Client: My target is Axin interactor, dorsalization-associated protein, from Boreoeutheria, possibly a single domain of it: MTLLTIRIEKIGLKDAGQCIDPYITVSVKDLNGIDLTPVQDTPVASRKEDTYVHFNVDIEIQKHVEKLTKGAAIFFEFKHYKPKKRFTSTKWFAFMEMDEIKPGANCNRTVQETH

My starting nanobody is: QVQLVESGGGSVQPGGSLRLSCVVSGYTISTFQIGWFRQVPGKGLEWVSGINVKRGRTYYADSVKGRFTISQDNAKNTVYLQMNSLKPEDTAMYYCAAKSESSTDDDGDLYWGKGTQVTVSS

Folding the sequences together gives this model.
Amino acid sequence: MTLLTIRIEKIGLKDAGQCIDPYITVSVKDLNGIDLTPVQDTPVASRKEDTYVHFNVDIEIQKHVEKLTKGAAIFFEFKHYKPKKRFTSTKWFAFMEMDEIKPGANCNRTVQETH
Amino acid sequence: QVQLVESGGGSVQPGGSLRLSCVVSGYTISTFQIGWFRQVPGKGLEWVSGINVKRGRTYYADSVKGRFTISQDNAKNTVYLQMNSLKPEDTAMYYCAAKSESSTDDDGDLYWGKGTQVTVSS
Repeated sequence: MTLLTIRIEKIGLKDAGQCIDPYITVSVKDLNGIDLTPVQDTPVASRKEDTYVHFNVDIEIQKHVEKLTKGAAIFFEFKHYKPKKRFTSTKWFAFMEMDEIKPGANCNRTVQETH
Repeated sequence: QVQLVESGGGSVQPGGSLRLSCVVSGYTISTFQIGWFRQVPGKGLEWVSGINVKRGRTYYADSVKGRFTISQDNAKNTVYLQMNSLKPEDTAMYYCAAKSESSTDDDGDLYWGKGTQVTVSS
């Protein structure tokens, strides 16, 4: 039985340094959109640059890979706080399909968005 | 330069249907991940539905599962959101968003449309 660990190193975004309290929400969804695991949030990012937000965190998926339904995917949302509007909003997303992940002890993800 | 244009919004009564379109220009969608998001005034963006165009796999938020269907037409470089059994709480500005998917888990550029308004009221 295999547990998957995702390492989130950094996210490349236009105006990344202006994001307030940026964090990533991680969930595993089946092909019907139902969460298969508890939704997990990263800590607020450790540091920011003009074009990168650095997280350097590990997220352990709370279900064995063998128990995931076919078509399952990991869904990532990058969220940040908009103080003038007084709400948190999504600025970036990604799906990582489970059948694209090679078997192994650990998996890492480095994600870049640039403009 | 990738551009996204949403269309198909409008006003309907509860129980009605609308089909939104997200037409992509400047690049072929065949390897994109595309999502629909919605925003009620004064709140942040909420994810509604997504599609991995390369694999044809679709995903839905619990609030829309069974009522909304995301689909693709690669020949028209377009993604659709068929919205059935609409409720007043579905009233929002709807945005499509796209990112390219690399063959190695690296991300590509992220793009957003300008949105199309959906209003569900009596």

How does it sit?

Consultant: Across the target's strands, with each chain numbered sequentially. The structures and binding changes here are all computed, not measured. Binder framework residues Phe37 and Trp47 lie against an aromatic patch comprising the target's Phe75, Phe93 and Phe95. In CDR2, Arg55 and Arg57 reach an acidic cluster on the target: Glu97, Asp99 and Glu100. CDR3 rests against the target's Trp92 and Phe93.

Client: The first candidate changes valine 53 to alanine, arginine 55 to lysine and leucine 110 to aspartate. Val53 has no steady contact, Arg55 forms salt bridges with the acidic cluster, and Leu110 lies against the target's Trp92, Phe93 and Glu113. How would you categorise it?

Consultant: Strongly affinity-reducing, by prediction. No reliable pose emerges, so the cause is unclear. The starting design remains the baseline.

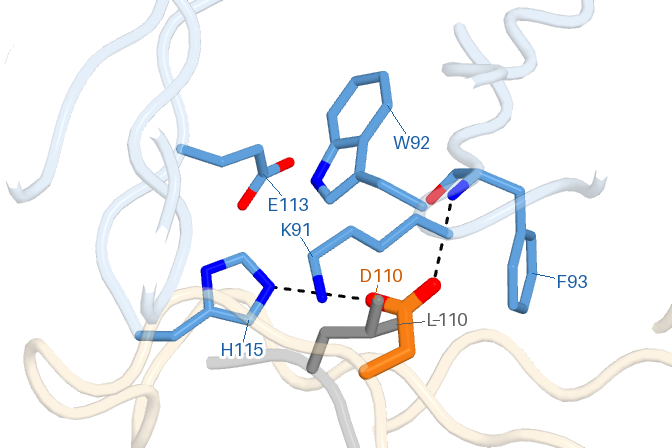
Leucine 110 to aspartate near the target's Trp92, Phe93 and Glu113, with the old side chain gray, the new one orange and target residues blue. These views use one predicted model apiece and draw its polar contacts as dashes; only those that persist from model to model count as bonds in the text.

Client: Take arginine 55 to lysine with glycine 108 to tyrosine and leucine 110 to threonine. Gly108 only brushes the target's Gln112 and Glu113. Does this hold on as well?

Consultant: Yes, about as well in the prediction, so the baseline stays. Lys55 bridges to the acidic cluster, Tyr108 grazes the target's Gln112, and Thr110 keeps its Phe93 contact. Preserving charge and some packing may suffice.

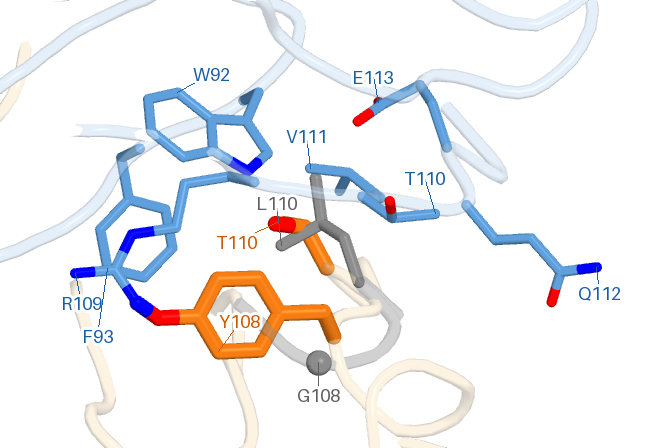
Leucine 110 to threonine and glycine 108 to tyrosine near the target's Trp92, Phe93 and Gln112.

Client: Serine 100 to asparagine and serine 102 to proline both replace CDR3 residues without steady contacts. Frankly, is that bad news for binding?

Consultant: No, the predicted news is neutral, and neither is kept. Pro102 just reaches the target's Arg109, while binder Ala97, Lys99 and Leu110 each lose some packing.

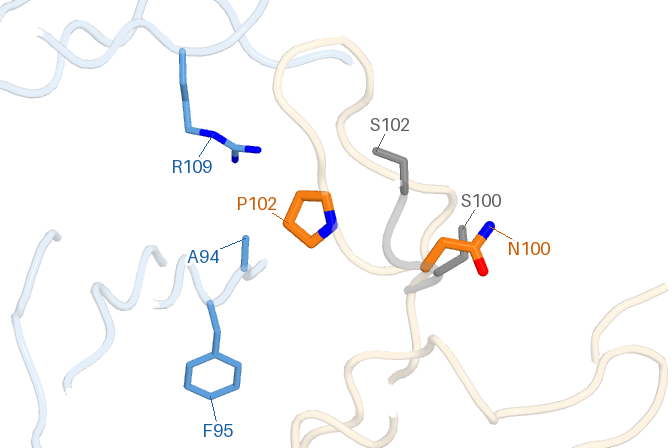
Serine 102 to proline and serine 100 to asparagine near the target's Ala94, Phe95 and Arg109, with the old binder overlaid on the new pose.

Client: Now arginine 57 to tyrosine and tyrosine 59 to methionine. Arg57 pairs with the target's Glu97 and Asp99. Tyr59 touches its Asp30, Ala73 and Phe95 and hydrogen-bonds to its Gly71 backbone. Suppose I claim this beats the baseline. Do you agree?

Consultant: I disagree; it is predicted to bind worse. Both new residues find packing, but the pose shifts and binder Asn52 leaves the target's Glu97. Nonpolar contact probably fails to repay the lost salt bridges and hydrogen bonds.

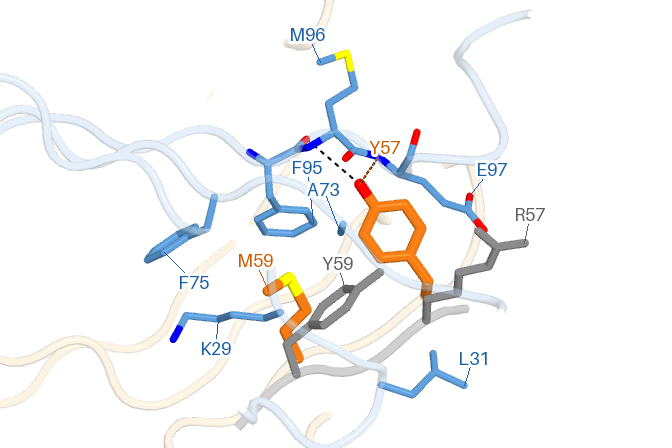
Tyrosine 59 to methionine and arginine 57 to tyrosine near the target's Ala73, Phe95 and Glu97.

Client: Try tyrosine 59 to glutamine with glutamate 101 to asparagine. Binder Glu101 sits near the like-charged target Glu100. Which category?

Consultant: Affinity-neutral in the model, leaving the baseline unchanged. The pose shifts, Gln59 meets the target's Lys29, Phe75 and Phe95, and Asn101 has no steady partner. Relieved repulsion might offset the tyrosine's lost hydrogen bond.

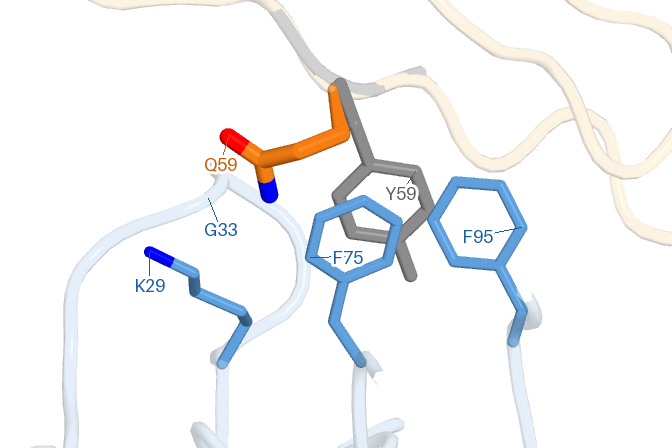
Tyrosine 59 to glutamine near the target's Lys29, Phe75 and Phe95, with the old binder overlaid on the new pose.

Client: With isoleucine 34 to methionine and aspartate 109 to leucine, the old residues just graze the target's Phe93 and Thr114, respectively. Does the binder hold on as well?

Consultant: No, its predicted hold is weaker. Met34 skims the target's Phe93 and Phe95, Leu109 finds no partner, and binder Trp47 loses the target's Phe95. Other contacts appear, so the decline has no clear explanation.

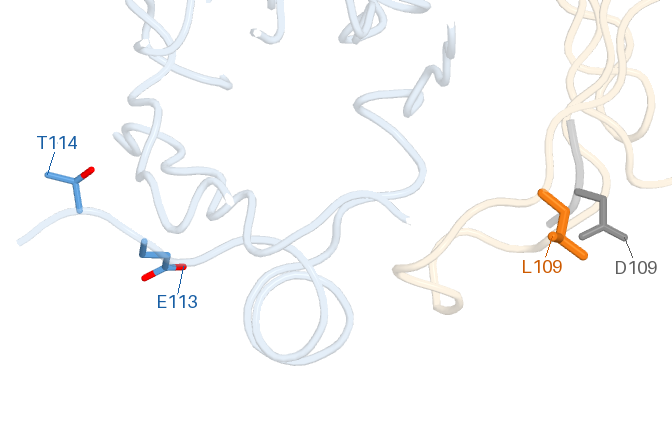
Aspartate 109 to leucine near the target's Glu113 and Thr114.

Client: Next come serine 100 to asparagine, glutamate 101 to asparagine and aspartate 106 to glutamate. Ser100 has no partner, Glu101 is near the acidic cluster, and Asp106 brushes the target's Thr110. Bad news?

Consultant: No, good news: predicted binding rises, and all three enter the baseline. None of the new residues makes steady contact. Removing a negative charge beside the target's Glu100 plausibly helps, though no mutation is isolated.

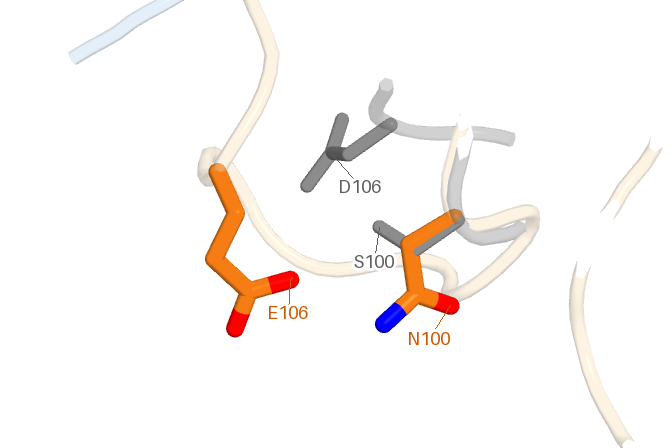
Aspartate 106 to glutamate and serine 100 to asparagine, with the old binder overlaid on the new pose and no target residue close enough to draw.

Client: Consider glutamine 33 to valine, serine 102 to proline and leucine 110 to aspartate. Gln33 lies against the target's Phe95 and hydrogen-bonds to its backbone, Ser102 is free, and Leu110 covers its Trp92 and Phe93. I claim a better binder. Agreed?

Consultant: No, the prediction is far worse, with no trustworthy pose. Disturbing two contacts with the aromatic strand at once may be too much in this CDR3 setting.

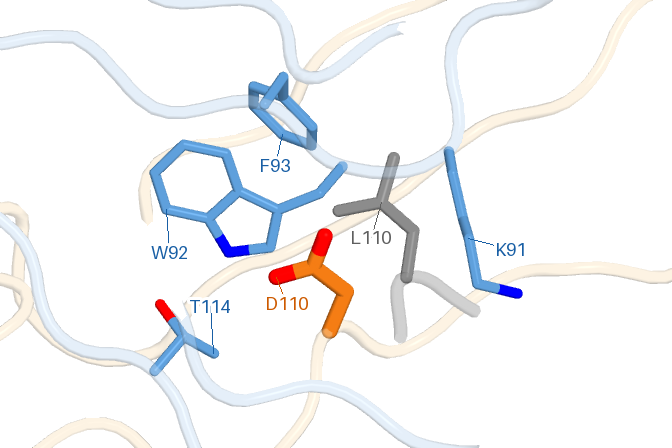
Leucine 110 to aspartate near the target's Lys91, Trp92 and Phe93.

Client: Categorise aspartate 109 to tyrosine with leucine 110 to alanine. Asp109 now has no steady contact, while Leu110 still covers the target's Trp92 and Phe93.

Consultant: Predicted to be strongly affinity-reducing, without a dependable pose. Alanine offers those rings little surface, though the neighbouring tyrosine could equally be responsible.

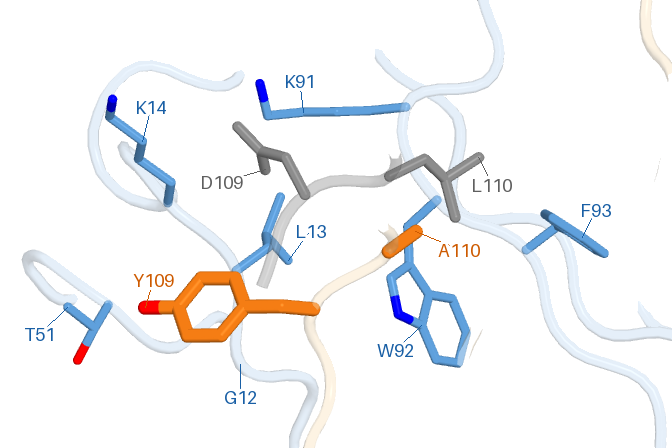
Leucine 110 to alanine and aspartate 109 to tyrosine near the target's Lys14, Trp92 and Phe93.

Client: What about arginine 55 to lysine with lysine 99 to glycine? Arg55 engages the acidic cluster, and Lys99 lightly touches the target's Trp92, Phe93 and Ala94. Is the hold as good?

Consultant: No, it is predicted to be much weaker. Lys55 keeps the salt bridges and Gly99 loses only light contacts, which hardly explains such a drop. Glycine might leave this version of CDR3 too flexible.

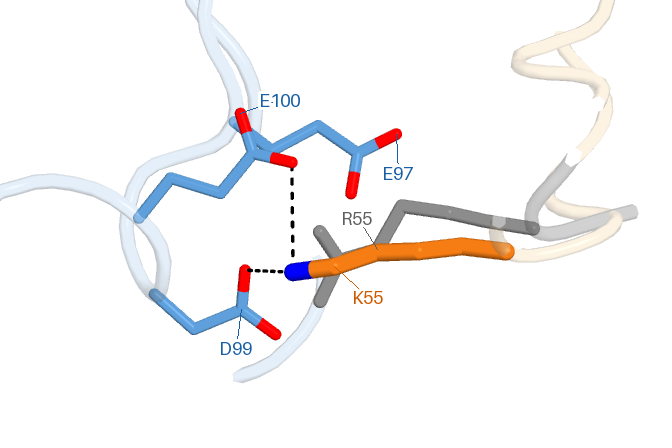
Arginine 55 to lysine beside the target's Glu97, Asp99 and Glu100.

Client: Then glycine 50 to valine and aspartate 109 to tryptophan. Gly50 grazes the target's Phe95, and Asp109 has no partner. Is that trouble for binding?

Consultant: Yes, predicted binding suffers badly, and no convincing pose appears. Both mutations add bulk, which the baseline's arrangement may not accommodate.

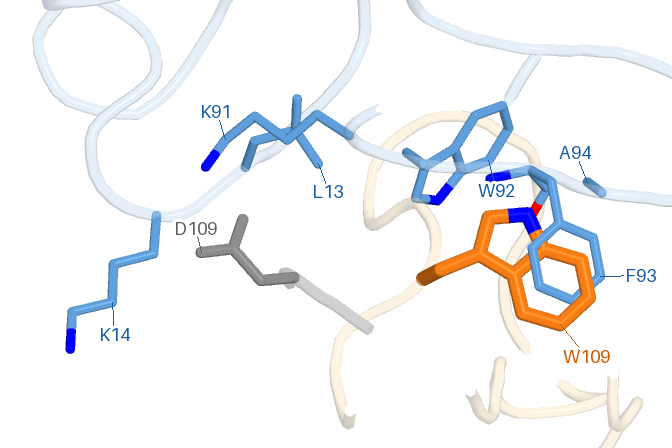
Aspartate 109 to tryptophan near the target's Lys14, Lys91 and Trp92, with the variant overlaid on the earlier pose.

Client: Take glycine 50 to isoleucine and tyrosine 59 to isoleucine. Gly50 skims the target's Phe95, and Tyr59 rests on its Ala73 and Phe95. I say this binds better. Agree or disagree?

Consultant: Disagree; the model has it binding worse. Both isoleucines reach the aromatic patch, but the pose shifts, binder Trp47 loses the target's Phe95, and binder Asn52 loses its Glu97 contact. The new packing seems to displace useful interactions.

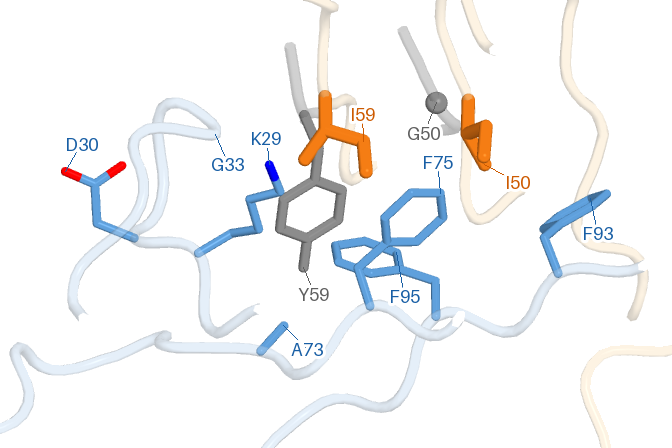
Tyrosine 59 to isoleucine and glycine 50 to isoleucine near the target's Phe75, Phe93 and Phe95.

Client: How would you class serine 30 to arginine with aspartate 107 to asparagine? Ser30 has no steady contact, and Asp107 brushes the target's Gln112 and Thr114.

Consultant: As affinity-neutral by prediction, so neither is kept. Arg30 finds no partner and Asn107 settles against the target's Gly12. Both positions appear peripheral here.

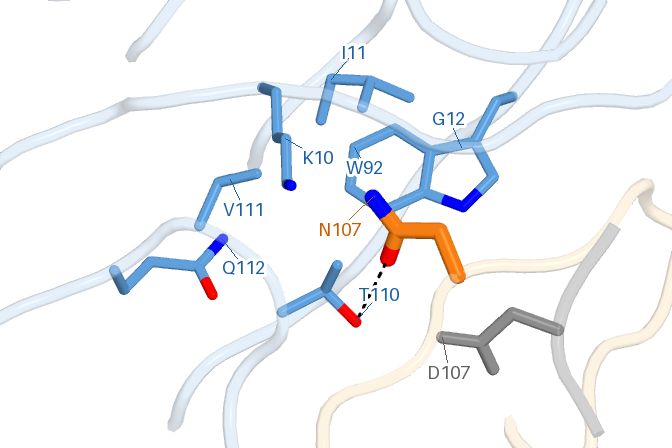
Aspartate 107 to asparagine near the target's Gly12 and Gln112.

Client: Now isoleucine 34 to proline, threonine 58 to tryptophan and leucine 110 to tyrosine. Ile34 grazes the target's Phe93, Thr58 grazes its Leu31, and Leu110 covers its Trp92 and Phe93. Does this hold as well?

Consultant: No, far less well in the prediction, and the pose is unresolved. Proline could disrupt the binder's strand, or either large ring could crowd the interface.

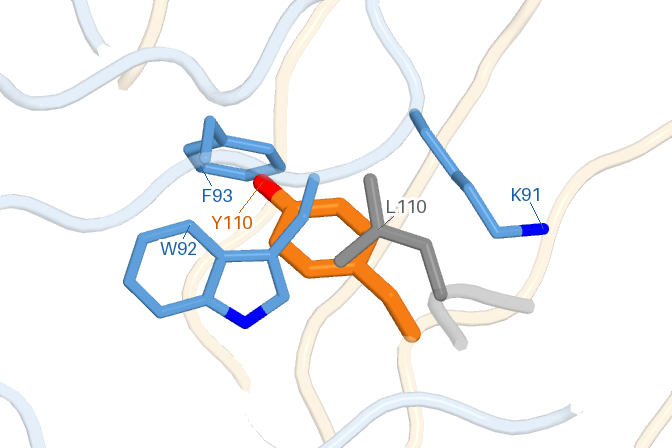
Leucine 110 to tyrosine near the target's Trp92 and Phe93, with the variant overlaid on the earlier pose.

Client: Pair leucine 110 to tyrosine with glutamine 33 to glutamate, replacing the residue that hydrogen-bonds to the target's Phe95 backbone. Honestly, bad news?

Consultant: Yes, predicted binding falls sharply, with no reliable pose. Glutamate would put a charge against a nonpolar patch, though Tyr110 is common to this candidate and the previous one and may share the blame.

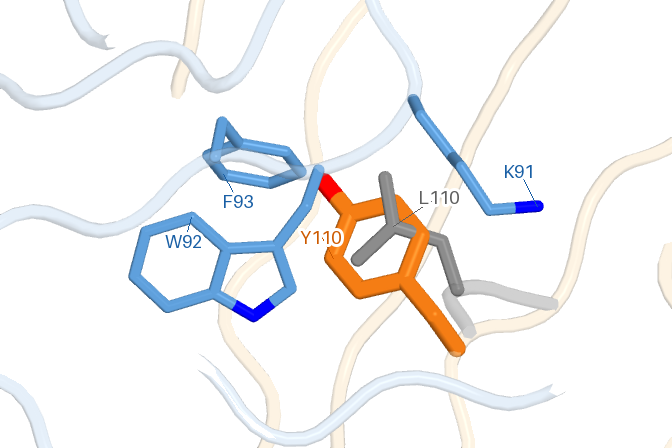
Leucine 110 to tyrosine beside the target's Lys91, Trp92 and Phe93, with the variant overlaid on the earlier pose.

Client: Try glutamine 33 to aspartate, again at the target's Phe95, and asparagine 100 to serine, where there is no steady contact. My claim is that it beats the baseline.

Consultant: I disagree; it is predicted to bind far worse and has no credible pose. An acid at binder position 33 again looks unsuitable, although the serine's effect cannot be separated.

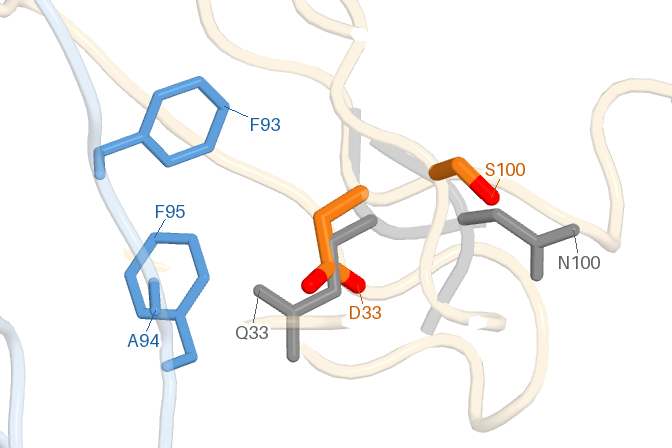
Glutamine 33 to aspartate and asparagine 100 to serine near the target's Phe93, Ala94 and Phe95.

Client: Categorise lysine 99 to glycine with serine 102 to proline. Lys99 skims the target's Trp92, Phe93 and Ala94, and Ser102 has no partner.

Consultant: Affinity-enhancing, by prediction, and both join the baseline. Gly99 makes no steady contact, but Pro102 now nestles against the target's Ala94, Phe95 and Met96. Each mutation has appeared without a gain in other combinations, so they may cooperate, glycine giving the loop room and proline fixing its shape.

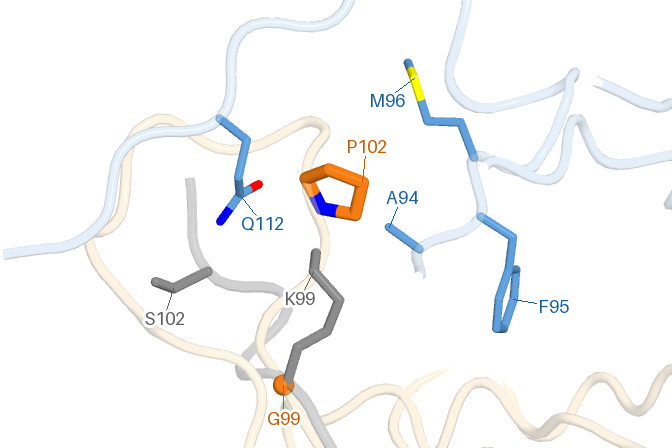
Lysine 99 to glycine and serine 102 to proline near the target's Ala94, Phe95 and Met96, with the old binder overlaid on the new pose.

Client: On that baseline, take glutamine 33 to valine and leucine 110 to aspartate. Gln33 still bonds to the target's Phe95 backbone, and Leu110 covers its Trp92 and Phe93. Does it hold on as well?

Consultant: Yes, and even better in the prediction, so both are kept. Val33 contacts the target's Phe93 and Phe95, while Asp110 touches its Trp92 and hydrogen-bonds to its Phe93 backbone. Binder Asn100 gains a backbone hydrogen bond with the target's Phe95. This differs from the earlier, far worse candidate with Val33, Pro102 and Asp110 only by Gly99, suggesting that removing the lysine lets CDR3 settle along the strand.

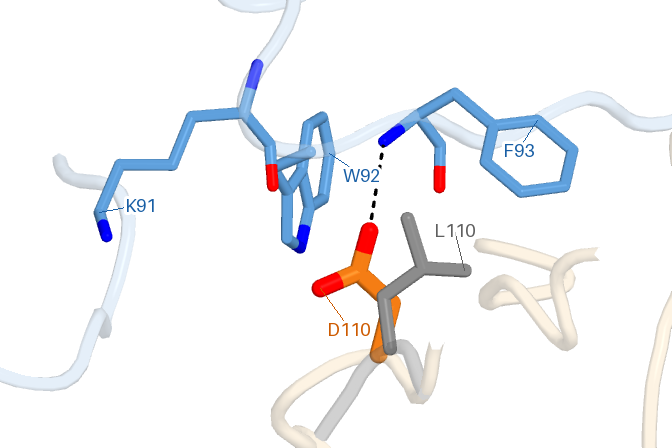
Leucine 110 to aspartate beside the target's Lys91, Trp92 and Phe93.

Client: Then asparagine 52 to methionine and tyrosine 59 to histidine. Asn52 touches the target's Phe95 and hydrogen-bonds to its Glu97 and Glu100. Tyr59 spans its Asp30, Leu31, Ala73, Phe75 and Phe95 and bonds to its Gly71 backbone. Bad news?

Consultant: Yes, predicted binding suffers greatly, and no dependable pose remains. Methionine cannot replace the amide's hydrogen bonds, and histidine probably lacks tyrosine's reach.

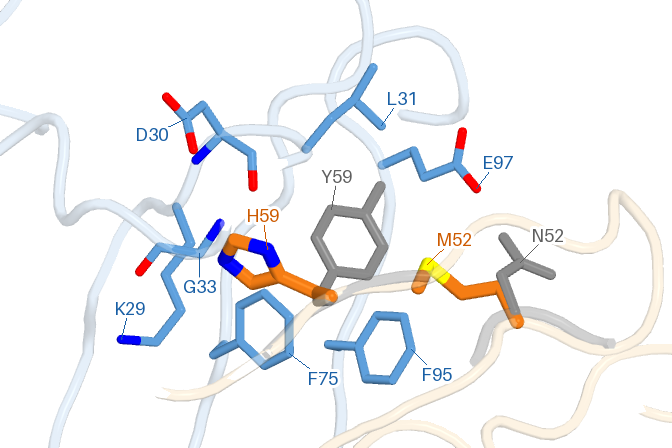
Tyrosine 59 to histidine and asparagine 52 to methionine near the target's Phe75, Phe95 and Glu97, with the variant overlaid on the earlier pose.

Client: Which design comes out best overall?

Consultant: The one carrying Val33, Gly99, Asn100, Asn101, Pro102, Glu106 and Asp110. It has a confidently modelled interface and is predicted to bind far better than the start: QVQLVESGGGSVQPGGSLRLSCVVSGYTISTFVIGWFRQVPGKGLEWVSGINVKRGRTYYADSVKGRFTISQDNAKNTVYLQMNSLKPEDTAMYYCAAGNNPSTDEDGDDYWGKGTQVTVSS

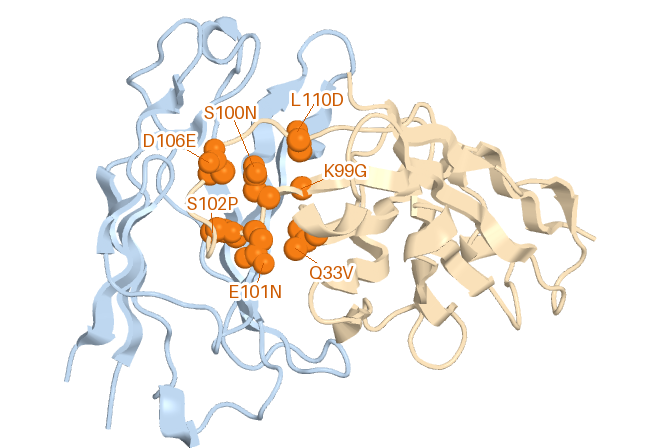
The final complex, with the target pale blue, the binder pale orange and side chains that differ from the start as orange spheres.

Client: So what does this target want from a binder?

Consultant: The predictions favor nonpolar cover for its Phe75, Phe93 and Phe95, supplied by binder Val33, Phe37, Trp47, Tyr59 and Trp112. Its acidic cluster suits positive side chains at binder positions 55 and 57, a hydrogen-bonding amide at 52 and a neutral residue at 101. Its strand from Lys91 to Phe95 offers backbone hydrogen bonds, taken up by binder Asn100, Asp110 and Trp112, with Pro102 packed alongside. That arrangement appears to need Gly99, and aspartate at 110 is favored only in its company.

The predictions discourage acids at binder position 33, added bulk at 50, large hydrophobic residues at 109, tyrosine at 110, and giving up the polar contacts of CDR2. Since the mutations come in groups, these warnings apply most firmly to the combinations tried.